Side-chain swaps in a minibinder against a bacterial antibiotic biosynthesis monooxygenase

Target, antibiotic biosynthesis monooxygenase: MLIKTTGKTKHALPFSCAANSTERLSCSGAEASLLIIIAGVIRLDPSRIEEALKAAWPHVQGGQSQSGCLDYDWSFHPQEAGCIHVFERWKNEEALEAHLAGPHYKNMLATLGRFGVTAAEVSKYRIDAQSPVYDSSGKPRADFF

Starting binder: SPTQQTLNFILAMIVVAPDDLEAAATTYESIKKYRDAGEASQEQFNALMEKARQAVGEVNDKVKDASVDEFVAFLQKKLDEVKAKRNQ

Modelled complex:
Amino acid sequence: MLIKTTGKTKHALPFSCAANSTERLSCSGAEASLLIIIAGVIRLDPSRIEEALKAAWPHVQGGQSQSGCLDYDWSFHPQEAGCIHVFERWKNEEALEAHLAGPHYKNMLATLGRFGVTAAEVSKYRIDAQSPVYDSSGKPRADFF
Amino acid sequence: SPTQQTLNFILAMIVVAPDDLEAAATTYESIKKYRDAGEASQEQFNALMEKARQAVGEVNDKVKDASVDEFVAFLQKKLDEVKAKRNQ
């Protein structure tokens, strides 16, 4: 079940303009221009997590300042000691690549290495569709519109 | 897997700053805990330690030609030093 992404009008295919088609656009220039979200969790010694986040803060600020960075947040999980939530939003693959090759990312990893990371589940997501959660009537909706 | 994703991330912390022995030792402790808990095999542990030795050995002559066992002992000594400083 592959979802077509064709840019065609709604008359030809429902959702064709919003559909993700990894097969058609995989590794193409069009996919390289898509938004990328980085999201996940990093776990480290609960007794050192506030110190770790403080030490990481200059590098977070550096990442936030980079061209093509739309969001860059590292925050405590309020209920799970030792858990850092990671959320980043990058304009495109090129912007993310520059960040990953640059000093802010490298310094971030080097800083975290001193605090005993015990788990990391952080993934990247290529975004081919986006719509608001709330429609014009203020109703929350799961479907894309 | 979550374990392999974690081990890959942890190895990257050594690779990006191979001259930071405190970070390398702290990271080694995390990998060792996975091995000791049975969540990583001795073979996986040795493979990760050899990759770490290669990275650290590029900037540290003491471990450039070390065996995996010698490198682990080197990091264990550093870890003991790091922990002793924390208790002062």

All structures and changes in binding were predicted, not measured.

1. I10L with Q44E, set against the starting design, gave the mutant the advantage in predicted binding. In binder helix 1, L10 rested against target V117 just as the isoleucine had, while position 44 in helix 3 made no lasting contact with the target in either form. Leucine may have fitted the hydrophobic patch better, but the contacts did not explain the gain. Both swaps were carried forward in the running best.

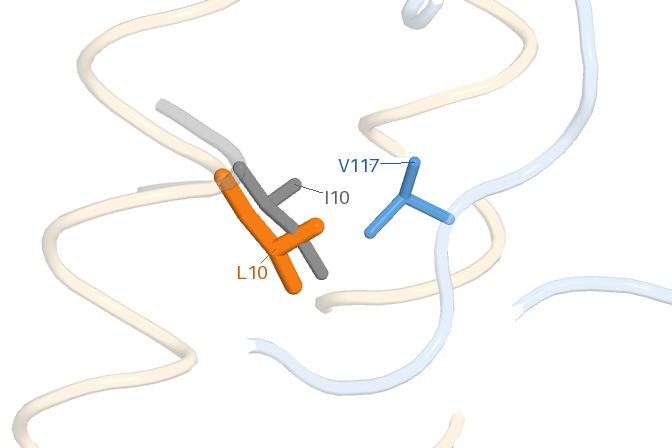
I10L beside target V117, with the old side chain in gray, the new one in orange and the target residue in blue. Dashes in these pictures mark polar contacts in a single prediction; a bond that most other predictions lack is treated as absent in the text.

2. Against the target, the A17G, A23G and T26E mutant was predicted to perform worse than the running best. Binder A17, in a loop, and A23, in helix 2, had sat against target A110 and G113 respectively, and the glycines only grazed that surface. Binder E26 gained a salt bridge to target R48 and, along with binder D20, packed against target R114. Losing the alanine methyl groups, perhaps with added backbone flexibility, seemed to outweigh these gains.

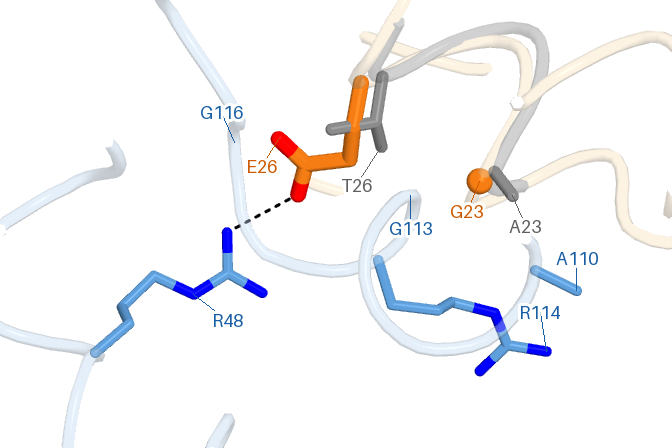
T26E and A23G with target R48, A110, G113, R114 and G116.

3. The modelled interaction of the Q5R and Y34F mutant lost strength against the running best. In helix 1, R5 formed a salt bridge with target E121, which the glutamine had hardly reached, but binder P2 lost its packing there. In helix 2, F34 lacked the hydroxyl needed for the tyrosine's hydrogen bond to the backbone of target T118. The new charge pair apparently did not repay those losses.

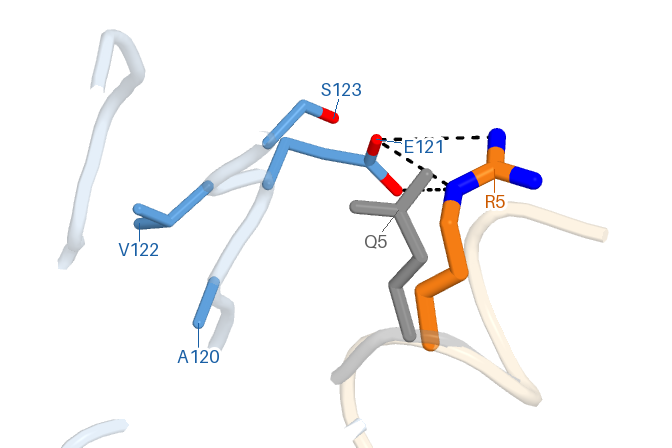
Q5R with target A120, E121, V122 and S123.

4. With A12I and S30L in the binder, the complex was predicted to be far less stable. Binder A12 in helix 1 had only brushed target L109, whereas S30 in helix 2 had hydrogen-bonded to the backbone of target V117. The mutant could not be placed reliably on the target. Leucine is bulkier than serine and has no hydroxyl, which made S30L a plausible cause, although A12I could have contributed.

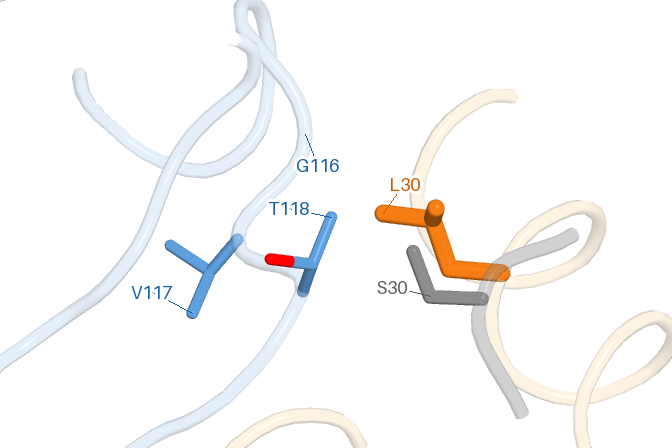
S30L with target G116, V117 and T118.

5. In the T6G and A12R mutant, the binder's computed hold on the target was weaker. In helix 1, G6 still hydrogen-bonded to target A120 through its backbone but lacked the threonine's packing against target A119. Binder R12 and D20 gained packing against target L109 and R114 respectively, while binder V16 lost its contact with target K106. Glycine may have both thinned the interface and loosened the helix, but its effect was not isolated.

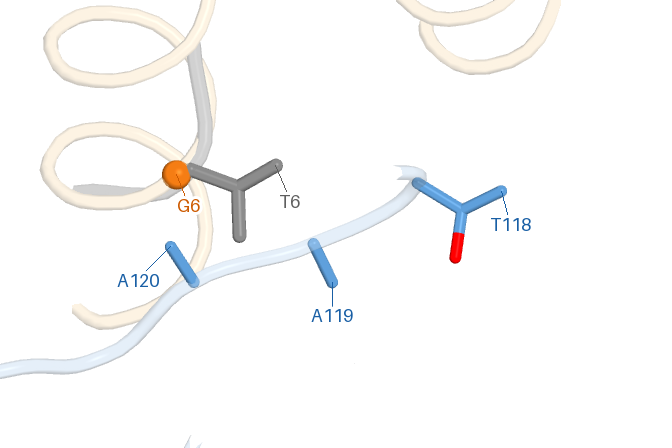
T6G with target T118, A119 and A120.

6. The predicted effect of V16W and R86W on binding was negative. W16 in helix 1 lay against target K106 and L109 as the valine had, but binder M13 no longer packed against L109, suggesting that the large ring disturbed its neighbour. In helix 4, W86 removed a positive charge from beside target R48 and made little contact of its own. Any relief of repulsion was evidently too small to rescue the mutant.

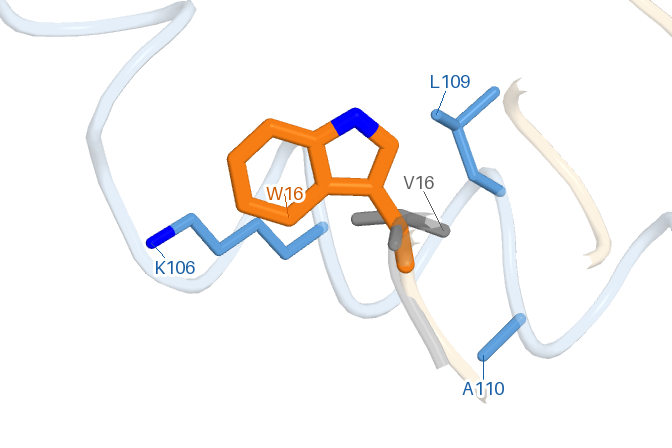
V16W with target K106, L109 and A110.

7. F9K with V16W, compared for predicted binding, left a large advantage to the running best. Binder F9 in helix 1 had occupied a hydrophobic patch formed by target I42, L109, V117 and A120, and the mutant had no dependable bound arrangement. Because V16W had appeared in the milder loss of mutant 6, a charged lysine on this nonpolar patch was the likelier main cause.

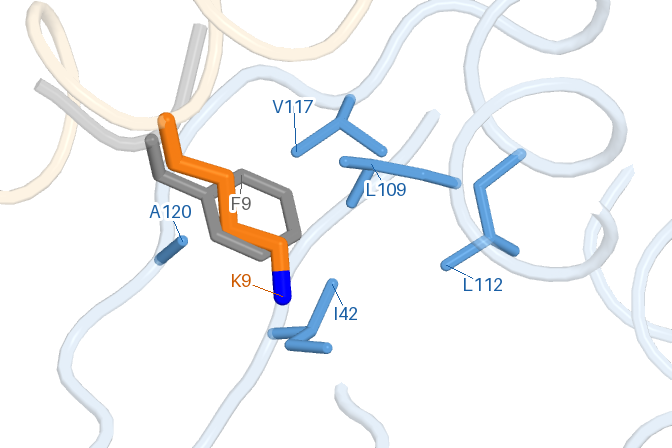
F9K with target I42, L109, L112, V117 and A120.

8. The V16D, A23W and T27N mutant was computed to perform far worse against the target than the running best. Binder V16 had packed against target K106 and L109, and in helix 2, A23 had sat on target G113, with T27 just in reach of it. The mutant's position on the target was uncertain. A charge beside target L109 and a bulky ring at the close approach to G113 were both plausible liabilities.

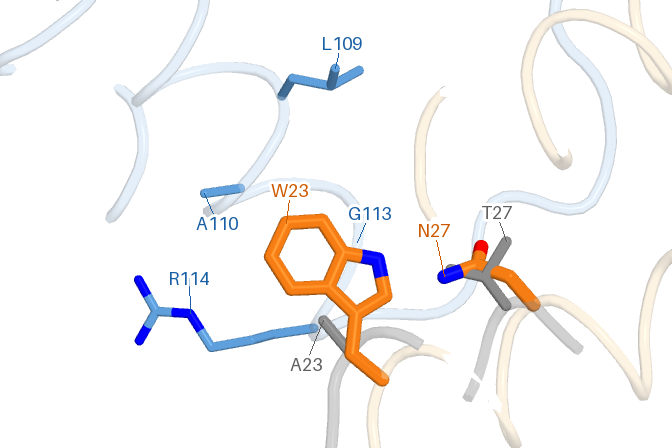
A23W and T27N with target L109, A110, G113 and R114.

9. The predicted interaction of the L10A and D20Q mutant lost much of the strength of the running best. Binder L10 had covered target V117, and D20 in the binder loop had formed a salt bridge with target R114. No trustworthy complex emerged to show the new contacts. Alanine offers less hydrophobic surface and glutamine has no charge, so either swap could have removed a support.

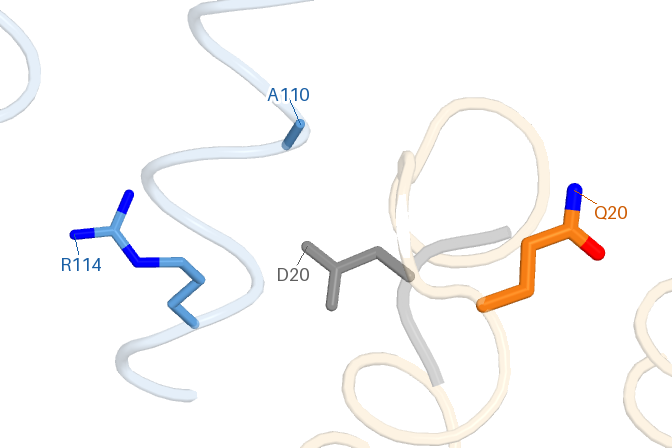
D20Q with target A110 and R114.

10. Once the binder acquired A23R and S30D, the complex was expected to be far less stable. These helix 2 positions had provided close packing at target G113 and the hydrogen bond to the backbone of target V117, and the mutant found no well-defined placement. Arginine was probably too large for the first site. Aspartate, whose charged side chain cannot donate a hydrogen bond, may have been a poor substitute at the second.

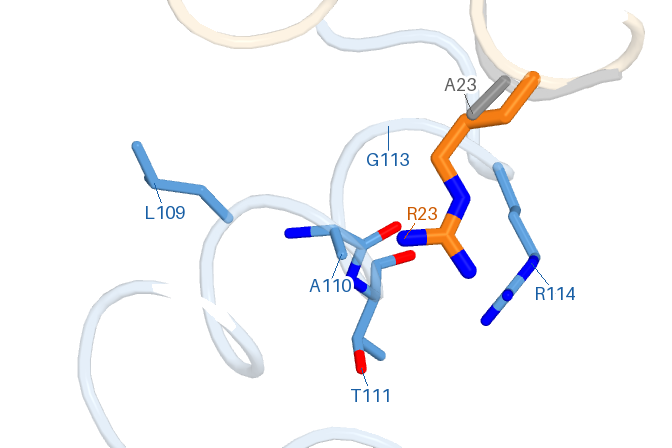
A23R, with the mutant laid onto the earlier design's pose, beside target L109, A110, T111, G113 and R114.

11. In the A12L and T26Y mutant, the binder's predicted hold on the target was about unchanged. Both positions had been marginal contacts, and now L12 packed against target L109 and Y26 against target R114. Binder Q5 and R86 also settled against target E121 and R48, but binder F9 lost target I42 and binder V16 lost target K106. Added bulk at the rim seemed to trade old contacts for new ones, and the swaps were not kept.

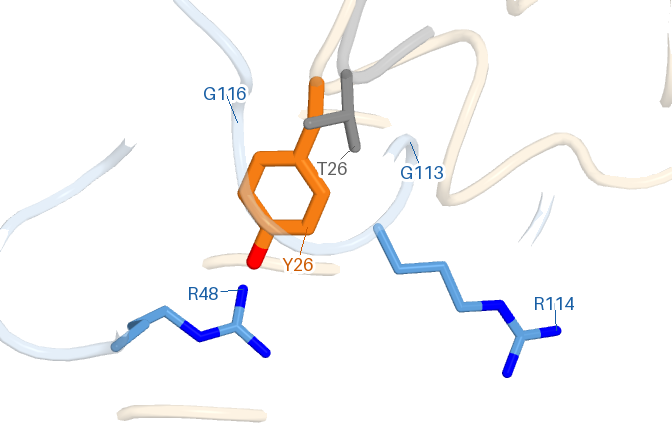
T26Y with target R48, G113, R114 and G116.

12. The computed effect of L21P and K51Q on binding was positive. Neither binder position 21 in helix 2 nor position 51 in helix 3 engaged the target consistently, before or after, so the contacts offered no explanation. Proline often suits the start of a helix and may have steadied the adjoining loop that carried binder D20, though this was not tested alone. The mutant became the running best.

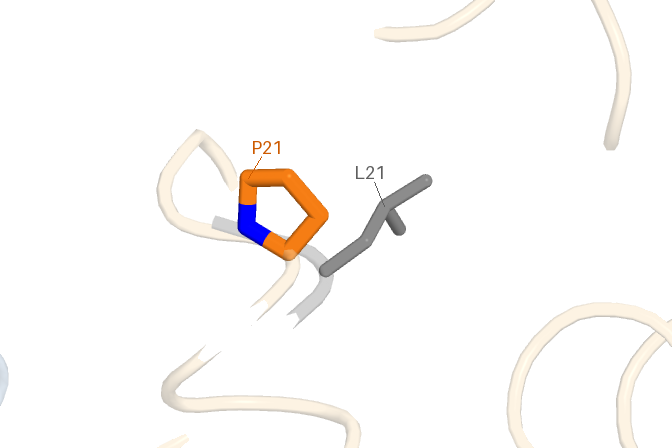
L21P, with no target residue close enough to be drawn.

13. L10I with A23G, set against the running best, was at a large disadvantage in predicted binding. Returning binder position 10 to isoleucine left only a faint contact with target V117, and G23 largely gave up the alanine's packing against target G113 and R114. The result agreed with mutants 1 and 2 and suggested that small differences in shape mattered at these sites, although the cost could not be divided between them.

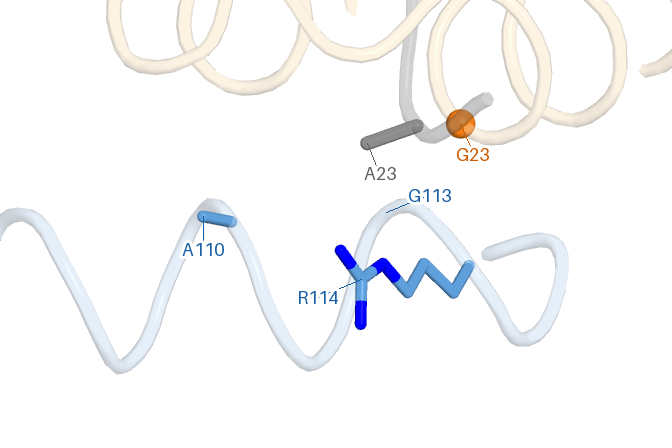
A23G with target A110, G113 and R114.

14. Against the target, the F9W and S30A mutant was predicted to perform far worse than the running best. W9 stayed on target I42, L109 and A120 but exchanged V117 for V122. Binder A30, lacking a hydroxyl, lost the hydrogen bond to the backbone of target V117 and scarcely met that residue. Both swaps thus withdrew contact from V117, which may have accounted for the size of the loss.

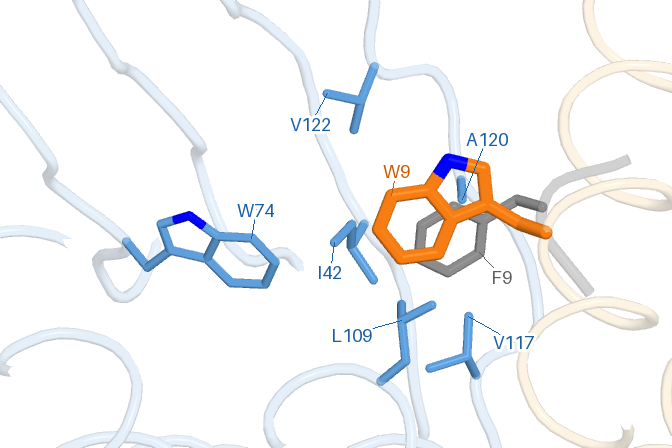
F9W with target I42, W74, L109, V117, A120 and V122.

15. The modelled interaction of the P2D, F9V and S30E mutant lost strength against the running best. D2 in helix 1 brought a negative charge close to target E121, V9 retained only target A120 from the hydrophobic patch, and E30 lay against target G116 without the serine's hydrogen bond. Binder M13 and A17 also lost target L112 and A110 respectively, although binder T26 gained target R114. Repulsion, an underfilled patch and the missing bond could each have contributed.

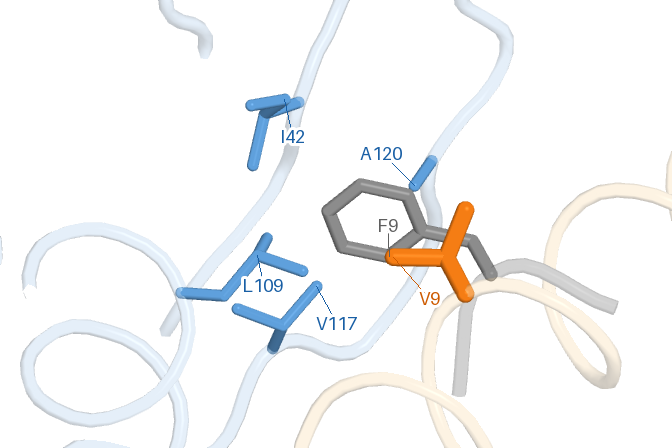
F9V with target I42, L109, V117 and A120.

16. With A17W and A23W in the binder, the complex was predicted to be far less stable. Binder A17 had nestled against target K106 and A110, whereas W17 made no sustained contact. W23 kept target G113 and R114, and added packing against target A110 and a hydrogen bond to its backbone. Despite those additions, the large rings probably spoiled the close fit that alanines allowed against the target helix.

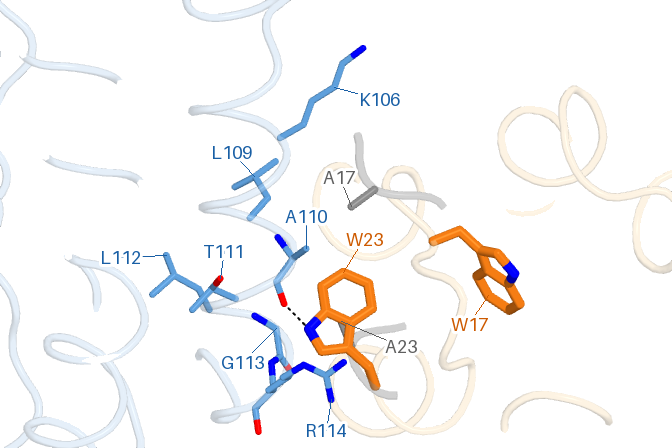
A23W and A17W along the target helix, including K106, L109, A110, G113 and R114.

17. In the E22D, L48M and D69E mutant, the binder's computed hold on the target was stronger. D22 in helix 2 formed a salt bridge with target R114, where the longer glutamate had made no stable contact. Binder positions 48 in helix 3 and 69 in helix 4 remained unengaged, and binder M13 lost its packing against target G113. The new salt bridge was the most direct explanation, though it was not isolated. All three swaps entered the running best.

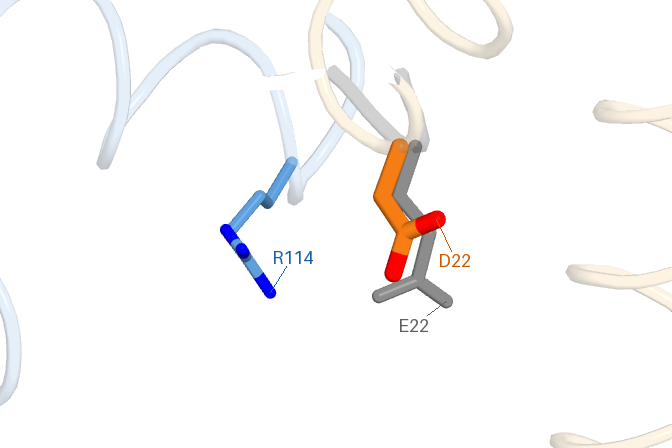
E22D with target R114.

18. The predicted effect of A12V, M13R and A23N on binding was strongly negative. Binder M13 in helix 1 had lain among target L109, L112 and V117, and binder A23 against target A110, G113 and R114, while binder A12 had been peripheral. The mutant's binding geometry could not be established. A charge among the hydrophobic side chains and a larger, polar residue in the alanine's narrow space were the likeliest causes.

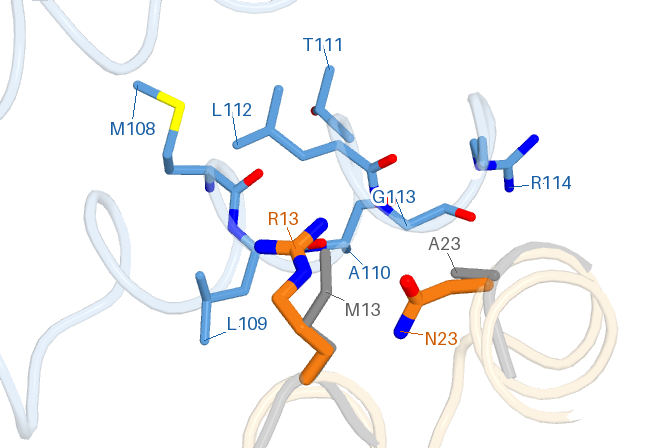
M13R and A23N, with the mutant laid onto the earlier design's pose, beside target residues M108 through R114.

The best design overall was mutant 17, which carried I10L, L21P, E22D, Q44E, L48M, K51Q and D69E. It was predicted to bind far better than the starting design, and its interface was modelled with confidence.

Final binder: SPTQQTLNFLLAMIVVAPDDPDAAATTYESIKKYRDAGEASQEEFNAMMEQARQAVGEVNDKVKDASVEEFVAFLQKKLDEVKAKRNQ

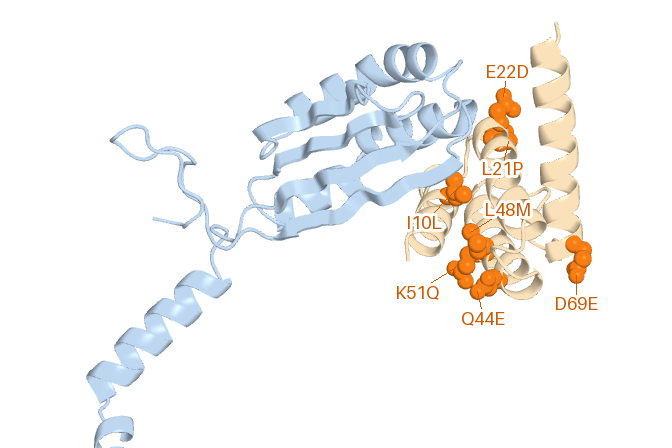
The whole final complex, with the target in pale blue, the binder in pale orange and the side chains that differ from the start as orange spheres.

The predictions favored a hydrophobic face on binder helix 1. F9 covered target I42, L109, V117 and A120, L10 added contact with V117, M13 lay among target L109, L112 and V117, and V16 met target Y105, K106 and L109. Where the binder approached the target helix around A110 and G113, alanine was favored at positions 17 and 23, and every mutant with glycine or a larger residue there fared worse.

Around this core, the predictions favored hydrogen bonds to the target backbone, from binder T6 to A120, S30 to V117 and Y34 to T118, with an uncharged binder P2 against target E121. They also favored acidic residues around the binder loop, where D19 paired with target K106, and D20 and D22 with target R114. Binder positions 12 and 26 accepted leucine and tyrosine together without benefit, and several retained swaps, including L21P, made no steady contact with the target.

The changes to avoid, according to the predictions, were charges at binder positions 9, 13 and 16, tryptophan at 9, 16, 17 or 23, glycine at contact positions, and loss of the hydroxyl at 30 or 34 or the charge at 20. New contacts at the rim did not make up for losses at these sites. Because every mutant combined several swaps, these preferences were inferred from the series as a whole.